Biochemist: The target is an FtsK gamma domain-containing protein from the Telluria group: MISVAEIAAAIEFVRGLRVAHGALLACPVSRLQVRFRLGYQHACRLAAALEAQGFWEIVVTPSGLRGARLK

The starting binder is an antibody Fv: VH: QVQLQESGPGLVKPSETLSLTCTVSGGSVGRGVWSWVRQPPGKGLEWIGYIIAGVVTSYNPSLKSRLTISVDMSKSQFSLTLSSATAADTAVYYCARLTVTGDIVGFDYWGQGTLVTVSS VL: DIVMTQSPLSLPVTPGEPASISCRSSQSVLSSNGDSFLAWYLQKPGQSPQLLIYLASNRLSGVPDRFSGSGSGTDFTLKISRVEAEDVGVYYCMQSYYNPLTFGQGTRLEIK

Predicted structure:
Amino acid sequence: MISVAEIAAAIEFVRGLRVAHGALLACPVSRLQVRFRLGYQHACRLAAALEAQGFWEIVVTPSGLRGARLK
Amino acid sequence: QVQLQESGPGLVKPSETLSLTCTVSGGSVGRGVWSWVRQPPGKGLEWIGYIIAGVVTSYNPSLKSRLTISVDMSKSQFSLTLSSATAADTAVYYCARLTVTGDIVGFDYWGQGTLVTVSS
Amino acid sequence: DIVMTQSPLSLPVTPGEPASISCRSSQSVLSSNGDSFLAWYLQKPGQSPQLLIYLASNRLSGVPDRFSGSGSGTDFTLKISRVEAEDVGVYYCMQSYYNPLTFGQGTRLEIK
């Protein structure tokens, strides 16, 4: 399932993305999949865990693409 | 800040279901990682499991076949059920918040604990 | 499952003197980022556990600076530079790198 270590690693990764890209991040689930070599459902669960910890908010743009507002 | 309080029956008969509820105040139960930890009398701590975002669970394999953790958003509660209780399930049960941020990794808020005795 | 082994299991200490508690994990809890997923808790008599140290060496806000954690990978130490009466209780280490999360068996600190 989702471990503490996975959540922590994802937070560090996204902090690096915030520095590089600012507070609005495109393709948050895909970025987790590529970084951690995850299947789609696992990456969605990890993204939800980050949201549950208050780290980001998953949003849908008018074009239907997913983004994340980093906190 | 966040406060946690356990509730439920203190006595459970063998083979019946042990059921506890944790009421969360000062925060949203739909946000965070909410955990159960137990401590048999005079013994150490055992992690039971946690629930993330009200839907993603992780259970201790030793208990997984009997264990359910769930969230009730309307009551600001998360709950534990452990079916087919035995004397080995006698313990003080704690609910706790697991925090994983860049600054903290650990159980930073705990309920006061409630003793559950499994006995005839 | 990762076994966490504490020593000593009982630690009588004279007030004002130092105390040291060891915790060893059966496998490394060190991440690729260099963080060891090891926490220390104190359970005072009749109370719930409270977090003292996380990621091996970081004190939680409000924890006195006489508490310090050290170590990496598999070998960890909690030190109290000068023990006070309020420090009495059972100390637990916990690893959170692997699920299931596992605690050490506890070290009971008592005043002589």

Where do they meet?

Structural biologist: At a largely helical site. The target's I2, V4, A5, I7, A8 and A49 offer a nonpolar surface to VH Y50, I52 and V100 and VL F37 and Y97, with the target's charged E12, R15 and R45 nearby. Numbering runs sequentially along each chain. Every structure and binding effect here comes from computation, not experiment. Each variant is compared with the template, the best design so far.

Biochemist: Tell me whether VL L101V raises binding.

Structural biologist: It doesn't; predicted binding is flat. This CDR-L3 leucine only grazes target V4, and valine makes no steady contact, so little seems lost. VL N99 picks up target M1, but the template stays.

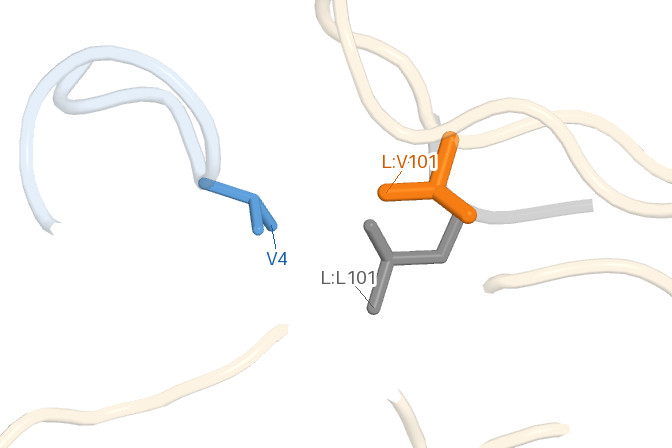
VL L101V near target V4, with the old side chain gray, the new one orange and target residues blue. The close-ups each come from a single predicted structure, whose polar contacts are dashed; some don't hold up in repeat predictions, and the text doesn't count them.

Biochemist: Does VH T99H compromise binding?

Structural biologist: Yes, it's predicted to. The CDR-H3 threonine brushes target Q53, while histidine finds no lasting partner. VL N99 again reaches target M1, but VH G32 loses its backbone hydrogen bond to target A52, perhaps because the ring unsettles neighboring loops.

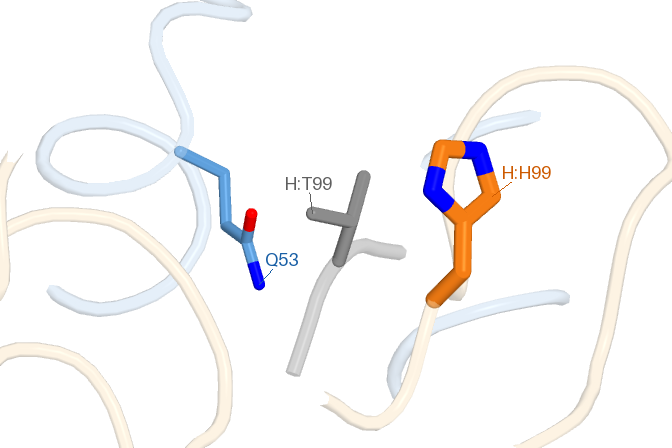
VH T99H beside target Q53.

Biochemist: Would VH G102E hurt how the binder sticks?

Structural biologist: No, the prediction shows no real effect. Glycine at this CDR-H3 position skims target I11 and R15, whereas glutamate packs against R15 and forms a salt bridge. The cost of desolvating the charges may cancel the gain. We keep glycine.

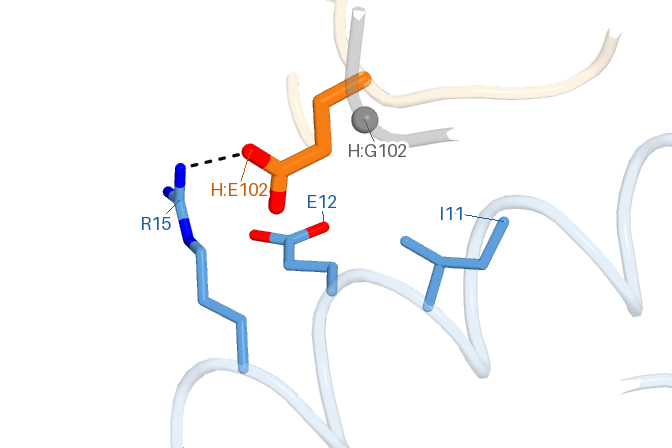
VH G102E with target I11, E12 and R15.

Biochemist: Is it correct that VL Y97M outperforms the template?

Structural biologist: No, its predicted binding is on par. Tyrosine and methionine both rest on target A5, suggesting that this CDR-L3 contact needs nonpolar surface but not necessarily a ring. Tyrosine stays.

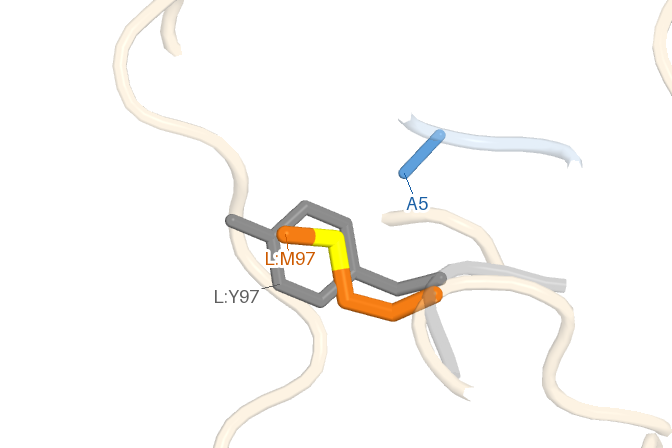
VL Y97M at target A5.

Biochemist: How does VH V55Y stack up?

Structural biologist: Ahead in predicted binding, so it becomes the template. The CDR-H2 valine has no steady contact, but tyrosine reaches target A48, plausibly covering exposed helix surface. Elsewhere, VL N33 settles against target E12, VH R31 moves away from the like-charged target K71, and VH I52 loses target I2. The benefit may be partly indirect.

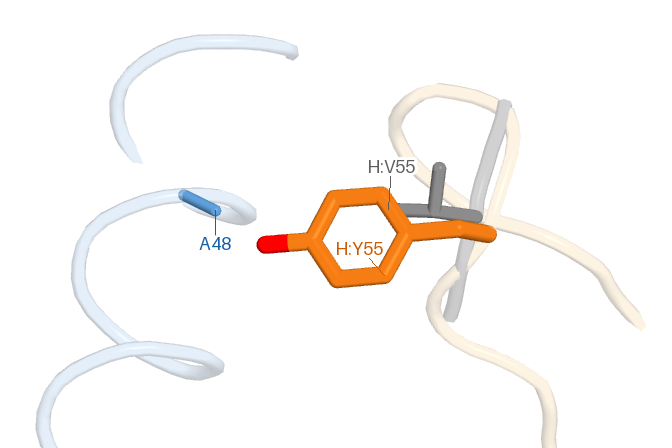
VH V55Y beside target A48.

Biochemist: Do VH S58N and G102D together raise binding?

Structural biologist: They're predicted to, and both carry forward. In CDR-H2, serine barely reaches target M1 and I2, while asparagine packs on M1. The aspartate lies against target R15 and forms a salt bridge that glycine cannot. VH R31 also gains a hydrogen bond to the target's E51 backbone, though packing on target V4 by VH Y50 and on target S3 by VL N99 goes. Neither substitution can claim the credit, especially as glutamate made a similar bridge without benefit.

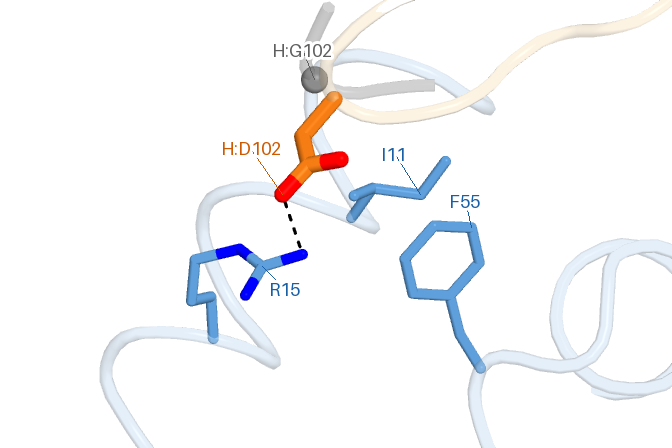
VH G102D with target I11, R15 and F55.

Biochemist: Does VH R31K with VL N99D compromise binding?

Structural biologist: No, it matches the template in the prediction. The CDR-H1 arginine bonds to the target's E51 backbone but sits close to target K71. Lysine gives up both and just brushes target A52, possibly an even trade. VL position 99 remains marginal, near target M1 and now S3. Neither substitution is kept.

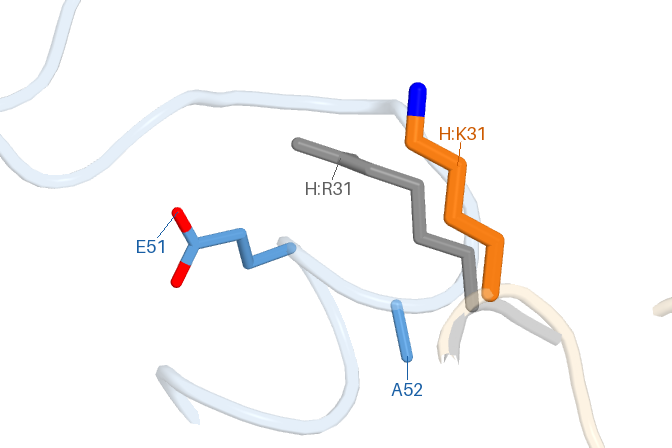
VH R31K near target E51 and A52.

Biochemist: Would VH R31K with VL V29L hurt?

Structural biologist: No, likely no real effect on computed binding. Lysine behaves as before, and neither residue at VL 29, in CDR-L1, steadily touches the target. VH D102 gains packing on target I11, while VH Y50 loses a hydrogen bond to the target's V4 backbone. The template stands, and the arginine's hydrogen bond looks dispensable.

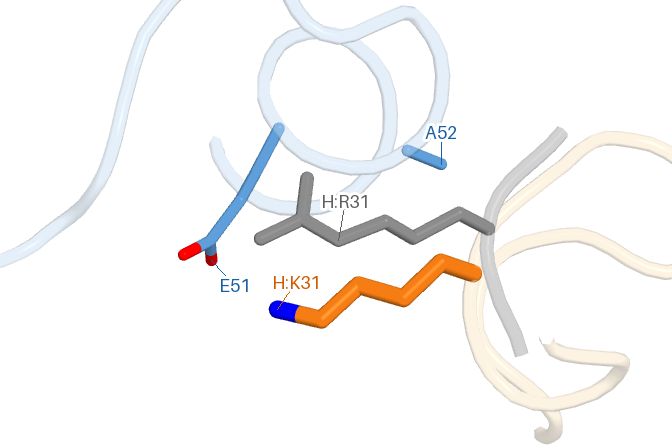
VH R31K, from the variant with VL V29L, near target E51 and A52.

Biochemist: Is it correct that VH V56D with T101L outperforms the template?

Structural biologist: Correct; it's predicted to bind better and becomes the template. The CDR-H2 valine packs on target I2 and R45, while aspartate forms a salt bridge with R45. In CDR-H3, leucine packs on target F55 as threonine did, with a greasier side chain that should suit the ring. VH L98 gains a backbone hydrogen bond to target Q53. In exchange, VH R31, Y55 and V100 lose their contacts with target E51, A48 and V4, respectively. The two substitutions' shares can't be separated.

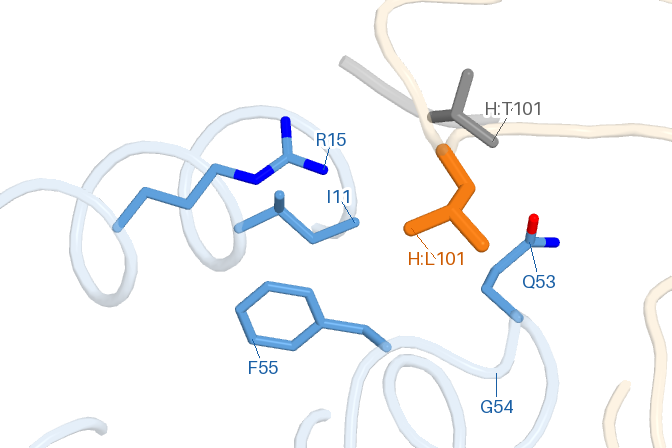
VH T101L among target I11, R15, Q53, G54 and F55.

Biochemist: How does VL L101G stack up?

Structural biologist: Far behind in predicted binding. Leucine's light touch on target V4 disappears, and VL N33 loses a hydrogen bond to target E12, though VH N58 gains one to the target's I2 backbone. That hardly explains so large a drop. Since valine was tolerated earlier, I infer that some bulk here supports CDR-L3 or its packing against VH.

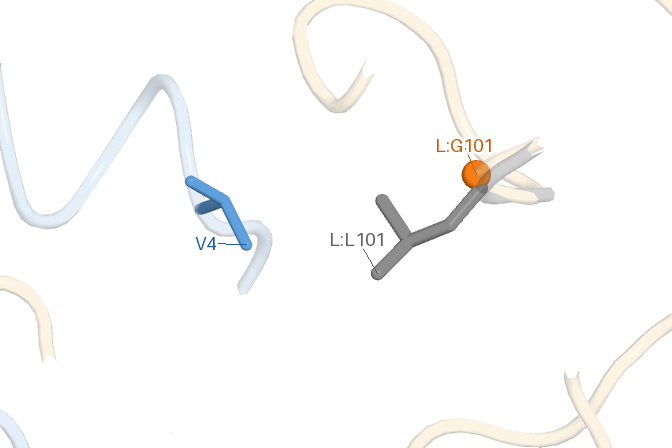
VL L101G near target V4.

Biochemist: Tell me whether VH I52A with D102E raises binding.

Structural biologist: It doesn't; predicted binding falls sharply, with no reliable docking arrangement. In the template, this CDR-H2 isoleucine packs on target I2 and A49, and alanine could leave a hollow. VH D102 by now only grazes target R15. I suspect the lost isoleucine, but the pairing leaves that open.

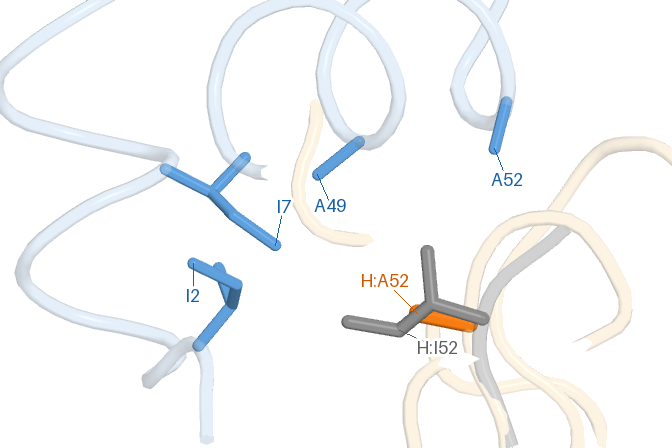
VH I52A laid onto the template's pose, with target I2, I7, A49 and A52.

Biochemist: Does VH R31W with D103P compromise binding?

Structural biologist: Yes, severely in the prediction, and the complex can't be placed with confidence. Tryptophan removes a positive charge near target K71 but adds considerable bulk. Proline removes the template's salt bridge from VH D103 to target R15 and constrains the CDR-H3 backbone. Either could be responsible.

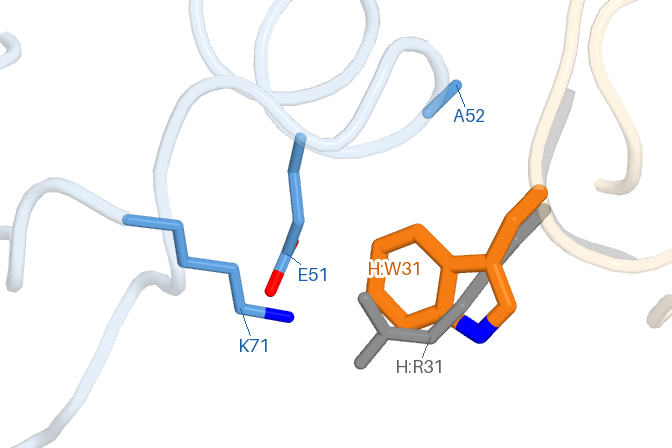
VH R31W laid onto the template's pose, with target E51, A52 and K71.

Biochemist: Would VH V100T hurt?

Structural biologist: Yes, it's predicted to hurt badly, leaving no dependable binding pose. This CDR-H3 valine packs on target I7 and A8 and makes a backbone hydrogen bond to target Q53. Threonine has nearly the same shape but replaces a methyl with a hydroxyl, which is probably costly to bury against that nonpolar surface.

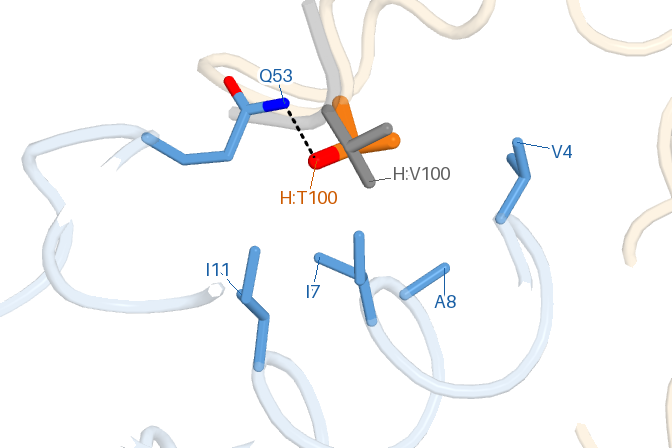
VH V100T among target V4, I7, A8, I11 and Q53.

Biochemist: Is it correct that VH D56E with L98I outperforms the template?

Structural biologist: No, it's predicted to underperform by a wide margin. Glutamate keeps the bridge to target R45 and adds packing on target I2. Isoleucine, in CDR-H3, still contacts target V4 but lacks leucine's backbone bond to target Q53. The backbone bonds from VH V100 to target Q53 and VH G32 to target A52 go too. Around target V4, VH Y50 and V100 gain packing and VL F37 loses it. The longer acid or the altered branching may shift the fit, and the new contacts apparently don't compensate.

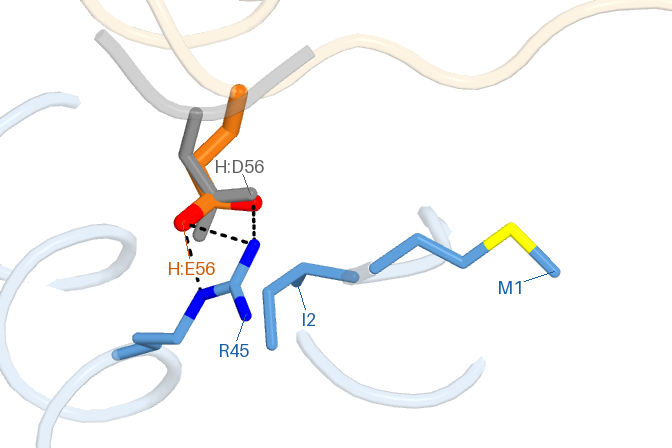
VH D56E with target M1, I2 and R45.

Biochemist: How does VH I52L with VL L101A stack up?

Structural biologist: Far behind in the prediction, with no trustworthy pose. Leucine may fit target I2 and A49 less well than isoleucine, while alanine trims the VL side chain near target V4, where glycine already fared poorly. The loss can't be assigned to either.

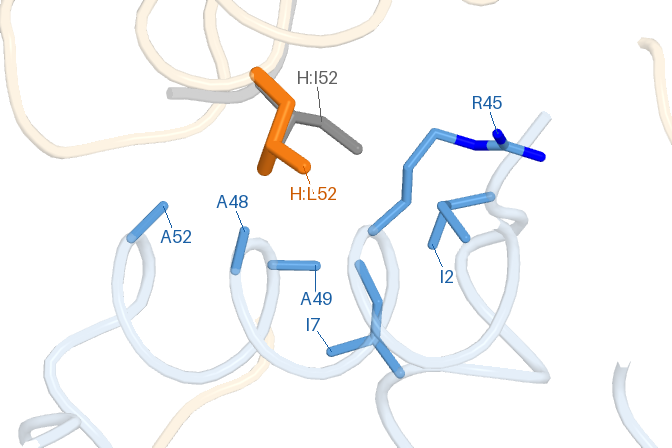
VH I52L among target I2, I7, R45, A48, A49 and A52.

Biochemist: Do VH L98R and D102E raise binding?

Structural biologist: They don't; computed binding drops steeply, and the docking is uncertain. Arginine puts a long, charged side chain where leucine packs on target V4 and bonds through the backbone to target Q53. That seems a poorer match than lengthening an acid that merely brushes target R15, but neither change is isolated on this template.

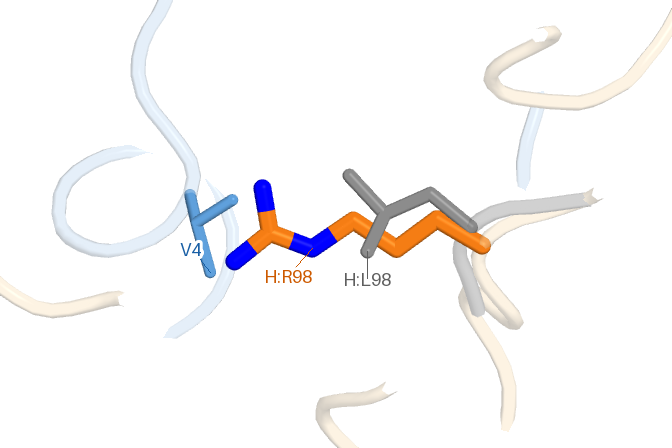
VH L98R laid onto the template's pose, near target V4.

Biochemist: Does VH G32N with D56V compromise binding?

Structural biologist: Yes, heavily, according to the prediction. Asparagine retains glycine's backbone bond to target A52, while valine trades the salt bridge to target R45 for its former packing on I2 and R45. Losing the bridge may contribute, but earlier templates carried valine, so strain from replacing the CDR-H1 glycine is also plausible.

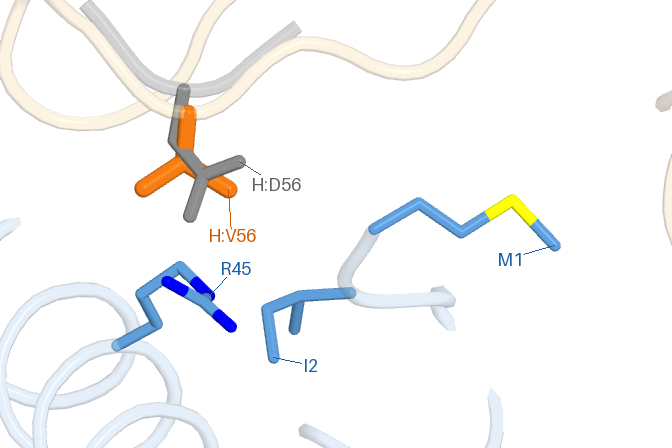
VH D56V with target M1, I2 and R45.

Biochemist: Which design comes out best overall?

Structural biologist: The one carrying VH V55Y, V56D, S58N, T101L and G102D, with VL unchanged. It has a confidently modelled interface and is predicted to bind far better than the start.

Its sequences are: VH: QVQLQESGPGLVKPSETLSLTCTVSGGSVGRGVWSWVRQPPGKGLEWIGYIIAGYDTNYNPSLKSRLTISVDMSKSQFSLTLSSATAADTAVYYCARLTVLDDIVGFDYWGQGTLVTVSS VL: DIVMTQSPLSLPVTPGEPASISCRSSQSVLSSNGDSFLAWYLQKPGQSPQLLIYLASNRLSGVPDRFSGSGSGTDFTLKISRVEAEDVGVYYCMQSYYNPLTFGQGTRLEIK

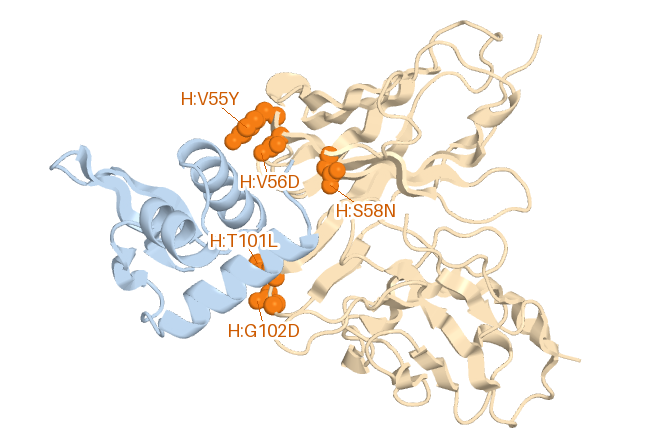
The whole final complex, with the target pale blue, the binder pale orange and side chains that differ from the start as orange spheres.

Biochemist: So what does this target want from a binder?

Structural biologist: The predictions favor a close-fitting nonpolar center: VH V100 on target I7 and A8, VH I52 on target I2 and A49, VH L98 and VL F37 on target V4, and VH L101 on target F55. Backbone hydrogen bonds from VH G32 to target A52, and from VH L98 and V100 to target Q53, accompany that packing.

Around it, they favor aspartates at VH 56 and 103 facing target R45 and R15, and asparagine at VH 58 by target M1, though none is tested in isolation. Tyrosine at VH 55 helps by itself, even if its contact with target A48 doesn't persist. VH 31 tolerates lysine, and VL 97 methionine.

The clearest things to avoid are a polar group at VH 100, histidine at VH 99 and glycine at VL 101. Changes at VH 52 and 98 also look risky, although that evidence comes from paired substitutions. And an extra salt bridge, as VH G102E shows, need not improve predicted binding.